The target is an OB-fold nucleic acid binding domain-containing protein from Pseudomonadota.

Target sequence: MVPSLAHHANSAYDREKSISVSGTVTRWQFINPHAGIWLSVTDEAGNTQEWAGEFQSIQDLYRFFQWNKDTFQPGDEVTLIGSPDRRPGHYSLWTSRVVFADGSEVDVRNTPE

Starting nanobody (VHH) sequence: QVQLQESGGGLVQAGGSLRLSCAKSGRTAGINAMGWFRQAPGKEREFVAAIRLYDGSTNYADSVKGRFTILRDKGMNTAYLQMNSLEPEDTAVYYCAATRSTSPGEENFKFWGQGTQVTVSS

The predicted pose of the binder on its target:
Amino acid sequence: MVPSLAHHANSAYDREKSISVSGTVTRWQFINPHAGIWLSVTDEAGNTQEWAGEFQSIQDLYRFFQWNKDTFQPGDEVTLIGSPDRRPGHYSLWTSRVVFADGSEVDVRNTPE
Amino acid sequence: QVQLQESGGGLVQAGGSLRLSCAKSGRTAGINAMGWFRQAPGKEREFVAAIRLYDGSTNYADSVKGRFTILRDKGMNTAYLQMNSLEPEDTAVYYCAATRSTSPGEENFKFWGQGTQVTVSS
Repeated sequence: MVPSLAHHANSAYDREKSISVSGTVTRWQFINPHAGIWLSVTDEAGNTQEWAGEFQSIQDLYRFFQWNKDTFQPGDEVTLIGSPDRRPGHYSLWTSRVVFADGSEVDVRNTPE
Repeated sequence: QVQLQESGGGLVQAGGSLRLSCAKSGRTAGINAMGWFRQAPGKEREFVAAIRLYDGSTNYADSVKGRFTILRDKGMNTAYLQMNSLEPEDTAVYYCAATRSTSPGEENFKFWGQGTQVTVSS
């Protein structure tokens, strides 16, 4: 893992909380310093809210999980688990785990040892 | 949309060797481990071996440990199963499998090949 990098990426995120956000991918950005995924999340009333998930560097995602620019595409169904943004009205999280539509779970918080 | 293609199966005499290959293609981004399972007639499919693609670490069923070796190519698109000292009990259909999950357990292998027959004659 690169825990020292978390201090500059995570000042906005509440590390004591963990939330789960499920939705349809609208954008996947595989670019340093942090990859990003955007989801359209629909509530029971049919209202939609865009959520953003932030990840670590693309080098780590590629090396340890074999991710690249094609890992997600618009229309994919995913669940993100992670620490939410502290700021009211900000729908984003620092992503610790992703659940793919096929049920595969990837824990991206730490590099495997 | 992930496809796995096995090759290298066949008939071999007891004590002999075979090498199976499995190539992945399609939307393979995020596949981080590949493995082999086998199913003999009338038996449940069982785990044989797996390899994690990023570091090459391996895991084997006790029944094949010391005789079988799982390998990957440097491009990480192909896994191999080198099978030495084959016994008639190794006769089975061998399936390649792949996962992008970091969770343990063979239920996490979501992608499967069609299988290749290995027959070991006495």

The structures and binding effects described here may be plausible, but all are computed and none is measured.

## Candidate 1: R100E

R100E reverses the charge of Arg100 in the binder's CDR3 (numbering is sequential along each chain). The arginine forms a salt bridge with target Asp102 and lies against target Phe100 and Ser104. The change decreases predicted affinity, so the starting design remains the parent, the best design so far, on which the next candidate is built.

Glu100 finds no lasting contact, and the binder sits differently on the target. Repulsion between the new carboxylate and target Asp102 is a likely cause.

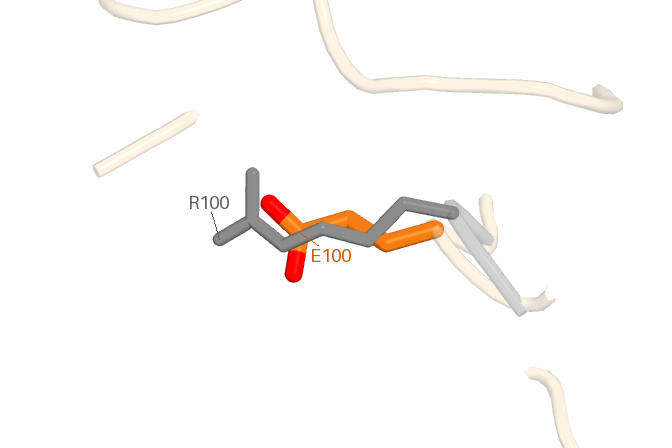
R100E with the old binder laid onto the new pose, the old side chain gray and the new one orange; target residues, blue in other close-ups, are too distant to draw. Here and below, any dashes link polar atoms that lie close in one sampled model; some don't hold up in repeat predictions, and the text doesn't count them.

## Candidate 2: S103N

S103N puts an amide in place of CDR3 Ser103, which only grazes target Glu105. The mutation likely leaves complex formation about as favorable as before, and it is not kept. Asn103 has no consistent partner on the target, suggesting that neither small polar residue contributes much here.

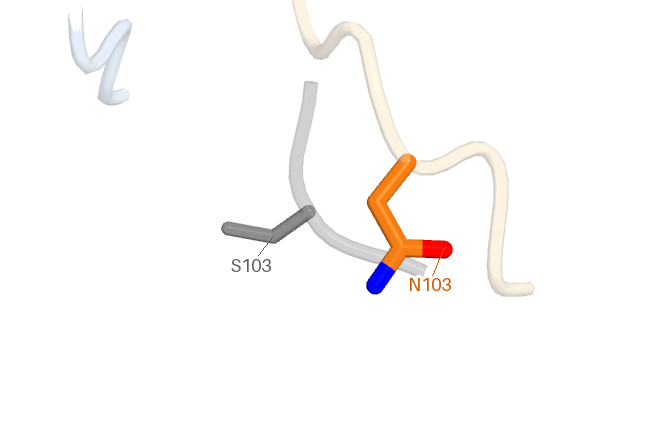
S103N with the old binder laid onto the new pose and no target residue near enough to draw.

## Candidate 3: I31S

I31S replaces CDR1 Ile31, a hydrophobic residue in faint contact with target Gln66. For this variant, we'd expect binding to be stronger than the parent's, and it becomes the new parent.

Ser31 rests against target Gln66 and makes a backbone-to-backbone hydrogen bond with target Phe65. Binder Gly30 loses its backbone bond to target Gln66, while binder Arg100 gains a hydrogen bond to target Ser104. A smaller, more polar residue may let the loop settle more comfortably beside the glutamine.

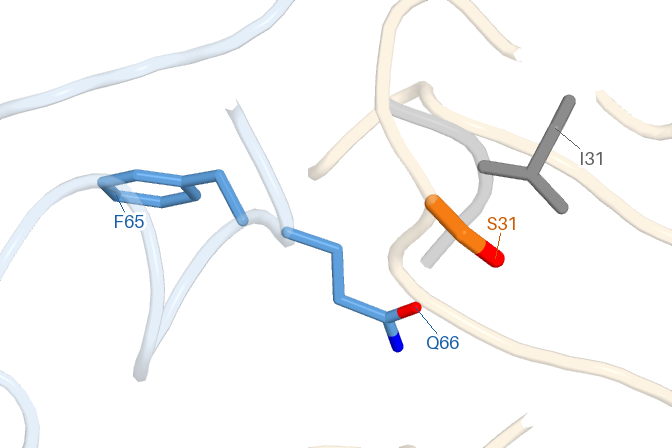
I31S beside target Phe65 and Gln66.

## Candidate 4: N32L

N32L swaps CDR1 Asn32, which brushes target Phe64, for a nonpolar residue of similar size. It is expected to leave affinity roughly intact, and the parent stays.

Leu32 packs against target Phe65, but the hydrogen bonds from binder Ser31 to target Phe65 and from binder Arg100 to target Ser104 disappear. The hydrophobic gain and the polar losses may cancel.

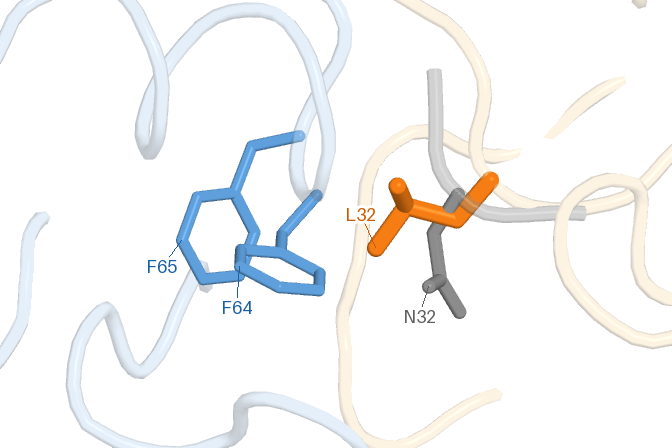
N32L beside target Phe64 and Phe65.

## Candidate 5: Y54T+S103H

Y54T removes the ring of CDR2 Tyr54, which lies against target Arg63, Phe64 and Pro112, and S103H enlarges the CDR3 serine that skims target Glu105. The variant is predicted to be a far worse binder than the parent and is dropped.

Thr54 keeps only target Phe64, and His103 remains marginal. Binder Ser31 and Arg100 lose their hydrogen bonds to target Phe65 and Ser104, although binder Arg27 picks up target Asp70 and binder Leu53 picks up target Gln66. The losses may outweigh these gains, but neither mutation can be singled out.

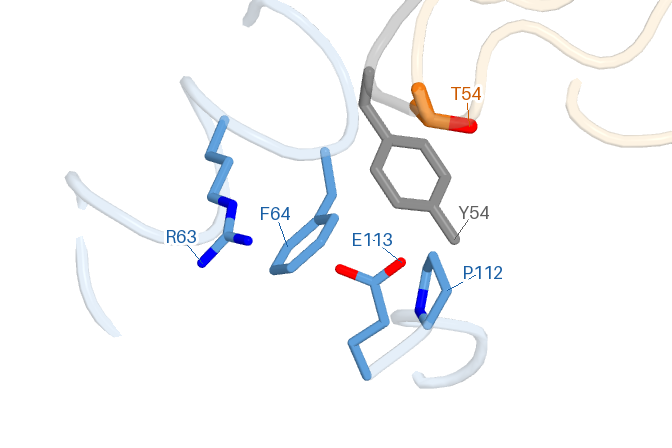
Y54T with target Arg63, Phe64, Pro112 and Glu113.

## Candidate 6: R52Q+S101G

R52Q neutralizes CDR2 Arg52, which just reaches target Pro112. S101G strips the side chain from CDR3 Ser101, a hydrogen-bond partner of the target's Glu105 backbone. The pair's predicted effect on binding is to reduce it sharply, so neither is kept.

The binder can no longer be placed reliably on the target. Glycine may cost the hydrogen bond and loosen CDR3, though the missing arginine could also matter.

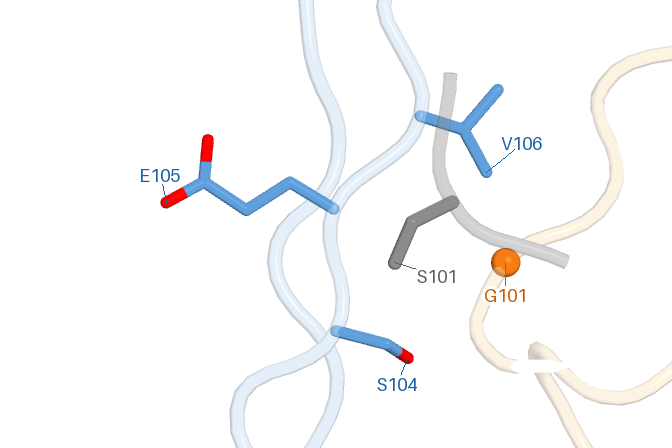
S101G with target Ser104, Glu105 and Val106.

## Candidate 7: S31G+Y54K

S31G trims binder Ser31, which contacts target Gln66 and bonds to the Phe65 backbone. Y54K replaces the binder ring that meets target Arg63, Phe64 and Pro112. Together they do not appreciably alter computed affinity, and the parent stands.

Gly31 keeps the backbone bond, which needs no side chain, and Lys54 still lies along target Phe64 and Pro112. Lysine's long hydrocarbon stem plausibly stands in for part of the ring.

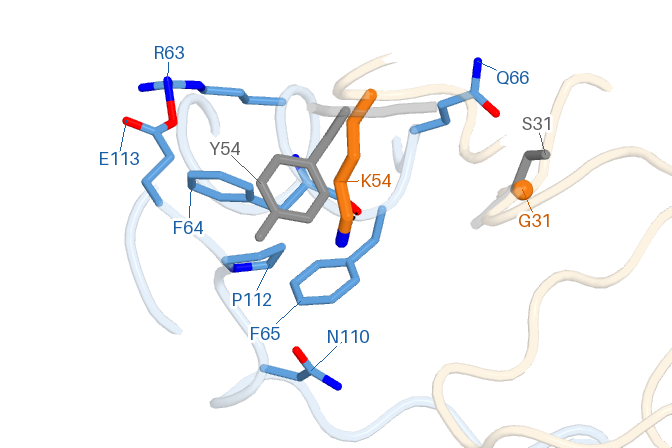
S31G+Y54K with target residues including Phe64, Phe65, Gln66 and Pro112.

## Candidate 8: R27L+T102M

R27L alters CDR1 Arg27, which leans on target Gln73. T102M alters CDR3 Thr102, which packs against target Phe65 and Val106 and hydrogen-bonds to the backbones of target Glu105 and Asp107. The pair likely disfavors complex formation strongly and is discarded.

No dependable bound arrangement emerges. Methionine is longer than threonine and has no hydroxyl, so it may not fit this partly polar site, but its effect cannot be separated from that of R27L.

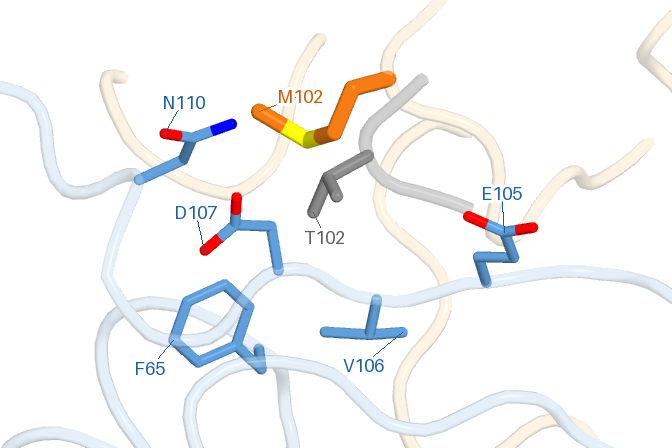
T102M with target Phe65, Glu105, Val106, Asp107 and Asn110.

## Candidate 9: Y54V

Y54V puts a small branched side chain where binder Tyr54 spans target Arg63, Phe64 and Pro112. We'd expect binding to be on par with the parent's, and the parent is retained. Val54 contacts only target Phe64, which suggests that the tyrosine's wider reach is dispensable.

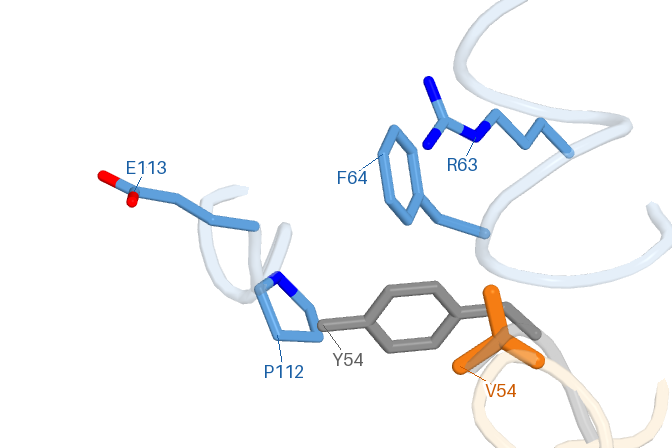
Y54V with target Arg63, Phe64, Pro112 and Glu113.

## Candidate 10: S31P+F111Y

S31P replaces the binder serine that engages target Gln66 and the Phe65 backbone. F111Y adds a hydroxyl to CDR3 Phe111, at the fringe of target Asp102. The pair is expected to lower affinity greatly and is not carried forward.

Tyr111 gains a hydrogen bond to target Asp102, but Pro31 loses the backbone bond and hardly meets target Gln66. Proline lacks an amide hydrogen and restricts the backbone, so it may distort CDR1, although neither mutation is tested alone.

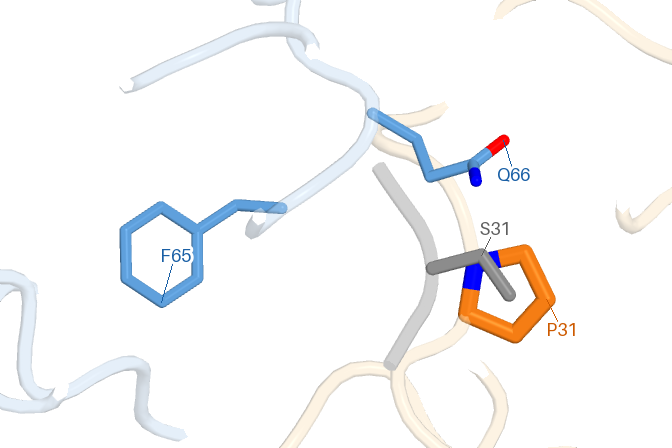
S31P beside target Phe65 and Gln66.

## Candidate 11: R100K

R100K keeps the positive charge of binder Arg100, which pairs with target Asp102, packs against target Phe100 and Ser104, and hydrogen-bonds to that serine. The variant is modelled as a much worse binder than the parent, so arginine stays.

Lys100 preserves the salt bridge and the packing but not the hydrogen bond. Charge alone seems insufficient: arginine's flat guanidinium group, able to donate hydrogen bonds in several directions, probably fits better than lysine's amine.

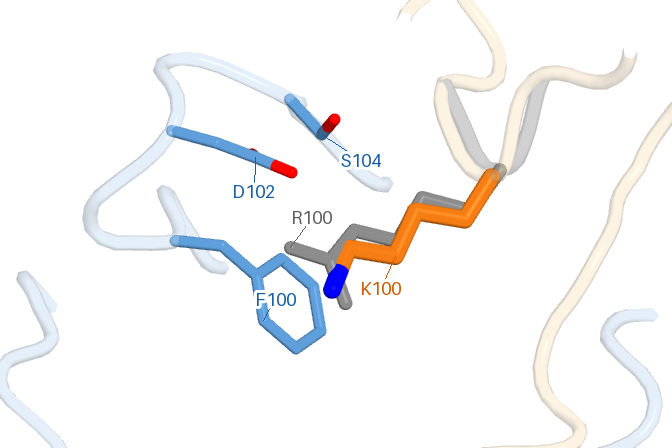
R100K with target Phe100, Asp102 and Ser104.

## Candidate 12: R100H+K110Y

R100H+K110Y replaces two basic CDR3 residues around target Asp102: Arg100, its salt-bridge partner, and Lys110, which rests against it. The computed effect on binding is a steep reduction, and the parent is unchanged.

The complex is too uncertain to read contacts from. Histidine is mostly neutral and tyrosine uncharged, so the pair probably removes the positive charge that suits this acidic spot.

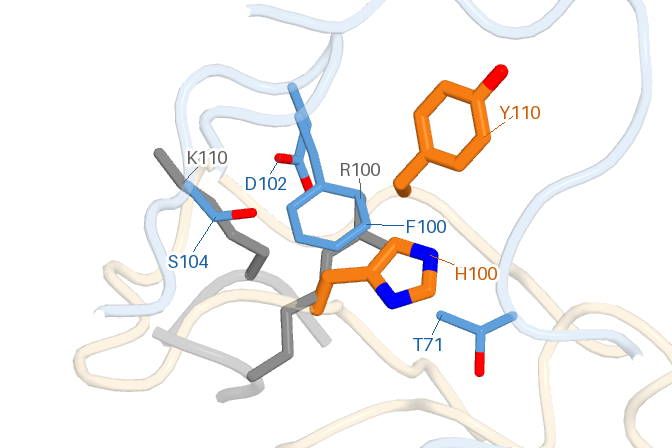
R100H+K110Y with target Thr71, Phe100, Asp102 and Ser104.

## Candidate 13: A29G+Y54V

A29G removes the methyl of CDR1 Ala29, in light contact with target Trp67, Thr71 and Phe100. Y54V again takes the binder's ring away from target Arg63, Phe64 and Pro112. The change increases predicted affinity, and both mutations enter the parent.

Gly29 keeps the same light contacts, and Val54 sits against target Phe64. Because Y54V alone is neutral on the same parent, the gain points to A29G, at least alongside valine. The contacts do not explain it; extra backbone freedom is one possibility.

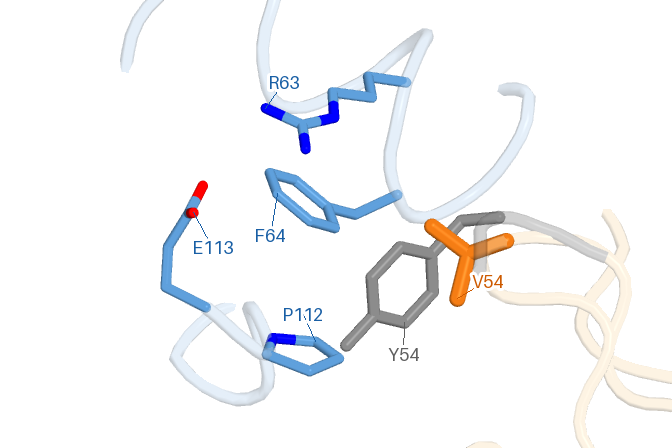
Y54V near target Arg63, Phe64, Pro112 and Glu113.

## Candidate 14: G29T+S101H

G29T adds a branched side chain at binder Gly29, close to target Trp67, Thr71 and Phe100. S101H puts a ring at binder Ser101, which bonds to the target's Glu105 backbone. The pair likely disfavors complex formation heavily and is set aside.

Thr29 only skims target Gln66 and Asn68, while His101 lies against target Ser104 and Glu105 without the hydrogen bond. Binder Ser31 also loses its hold on target Phe65 and Gln66. Added bulk at either site may displace the loops.

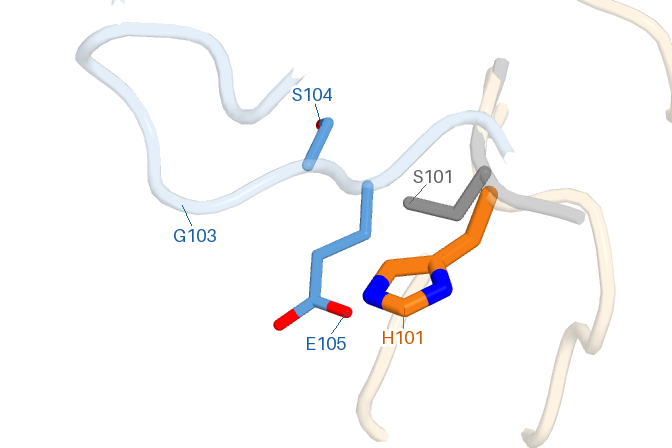
S101H with target Gly103, Ser104 and Glu105.

## Candidate 15: S101N

S101N offers a larger polar group in place of binder Ser101, bonded to the backbone of target Glu105. We'd expect binding to be far weaker than the parent's, so serine stays.

Asn101 still makes that bond and adds packing against target Ser104 and Glu105, while binder Ser31 slips off target Gln66. These contacts hardly account for so large a drop, though the position may have room only for a small residue.

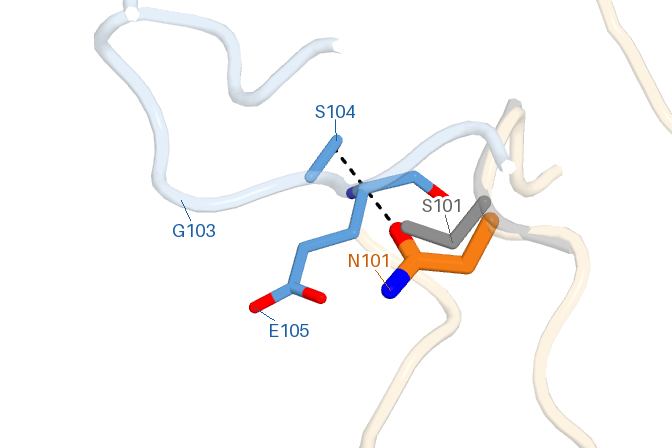
S101N with target Gly103, Ser104 and Glu105.

## Candidate 16: T102S

T102S removes just a methyl from binder Thr102, which nestles against target Phe65 and Val106 and bonds to the target backbone at Glu105 and Asp107. It is expected to lower affinity sharply and is not kept.

Ser102 retains the hydrogen bonds but loses the packing. The methyl therefore seems to supply a hydrophobic contact that the polar bonds cannot make up for.

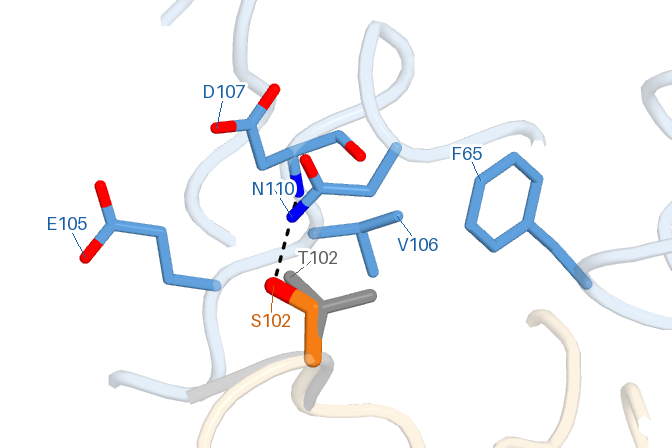
T102S with target Phe65, Glu105, Val106, Asp107 and Asn110.

## Candidate 17: R52T+S101T

R52T shortens binder Arg52, which glances off target Asn110 and Pro112. S101T adds a methyl to the binder serine bonded to the target's Glu105 backbone. The variant is predicted to be a far poorer binder than the parent and is dropped.

Its position on the target is unresolved. Crowding at binder position 101 would agree with the asparagine result, but R52T may share responsibility.

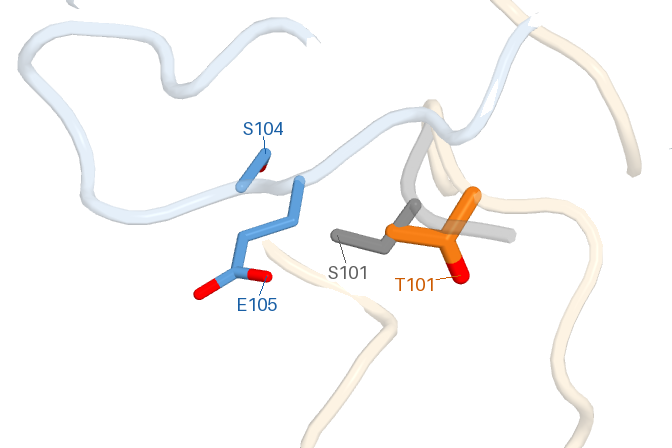
S101T beside target Ser104 and Glu105.

## Candidate 18: S31T+N32L

S31T adds a methyl to binder Ser31, which in this parent bonds to the target's Phe65 backbone and both touches and hydrogen-bonds to target Gln66. N32L replaces binder Asn32, now without a stable contact. The pair's predicted effect on binding is to improve it, and this becomes the parent.

Leu32 packs against target Phe65, while Thr31 only brushes target Gln66. Binder Gly30 regains its backbone bond to that glutamine, binder Val54 moves onto it from target Phe64, and binder Met76 leaves it. Binder Lys110 adds a hydrogen bond to the target's Asp102 backbone. N32L alone is neutral on an earlier parent, so its hydrophobic contact may pay off only with the surrounding changes.

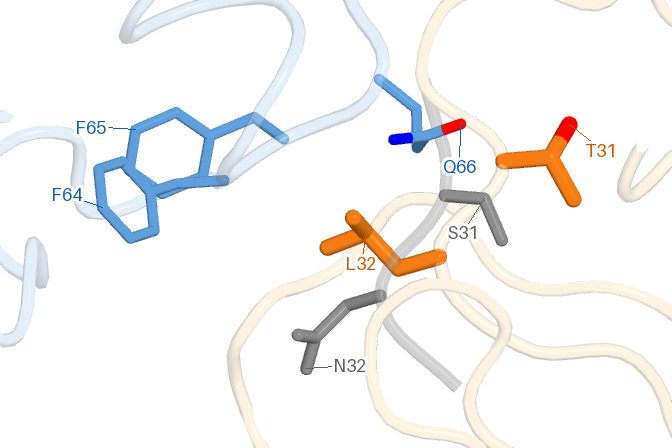
S31T+N32L with target Phe64, Phe65 and Gln66.

## Candidate 19: R100G+S101G

R100G+S101G removes adjacent CDR3 side chains: Arg100, which engages target Phe100, Asp102 and Ser104, and Ser101, bonded to the target's Glu105 backbone. The change greatly decreases predicted affinity, and the parent stands.

No trustworthy placement is found. Consecutive glycines probably forfeit the side-chain contacts and make the loop costlier to order on binding.

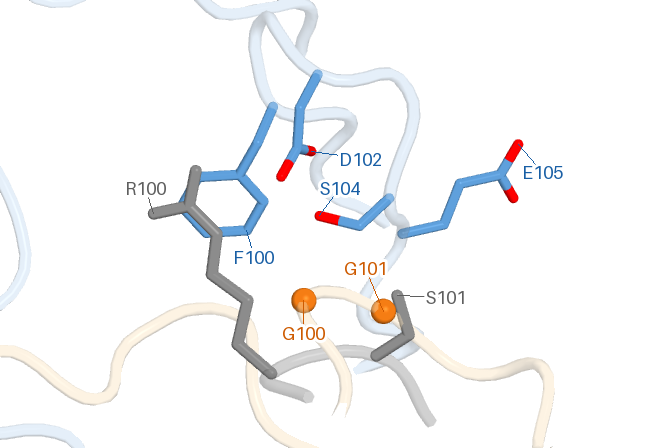
R100G+S101G with target Phe100, Asp102, Ser104 and Glu105.

## The final design and what the target favors

The best design is candidate 18. It carries A29G+I31T+N32L+Y54V relative to the start and is predicted to bind far better, with a confidently modelled interface.

Final sequence: QVQLQESGGGLVQAGGSLRLSCAKSGRTGGTLAMGWFRQAPGKEREFVAAIRLVDGSTNYADSVKGRFTILRDKGMNTAYLQMNSLEPEDTAVYYCAATRSTSPGEENFKFWGQGTQVTVSS

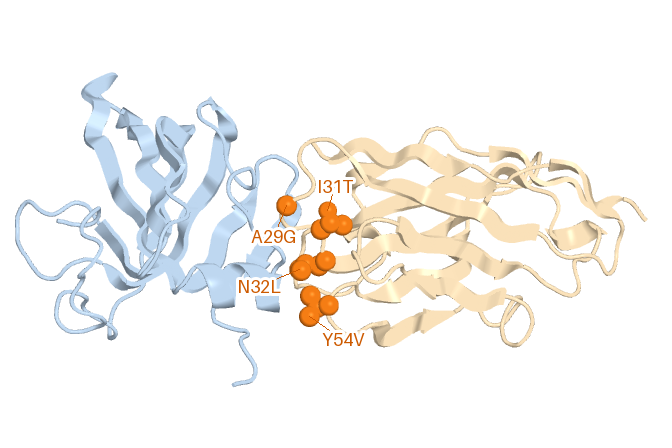
The whole final complex, with the target pale blue, the binder pale orange and side chains that differ from the start as orange spheres.

The predictions favor keeping binder Arg100, Ser101 and Thr102 as the core of the interface. Arginine pairs with target Asp102, with binder Lys110 alongside. The small serine bonds to the target's Glu105 backbone, and threonine combines bonds to the target backbone with a methyl for target Phe65 and Val106. Even the conservative R100K, S101N and T102S are each predicted to be very costly.

The predicted gains all involve CDR1, where Arg27 ends up salt-bridged to target Asp76 and Gly30 bonds to the target's Gln66 backbone. The favored loop has glycine at 29 and a small polar residue at 31, best as threonine together with Leu32 against target Phe65. Binder position 54 is more permissive, accepting tyrosine, valine or, alongside S31G, lysine.

The predictions argue against reversing the charge at binder position 100, enlarging 101 or trimming 102. Proline at 31, glycine in the CDR3 core and replacements of binder Arg27, Arg52 or Lys110 also merit caution, though each appears only in combination with another mutation.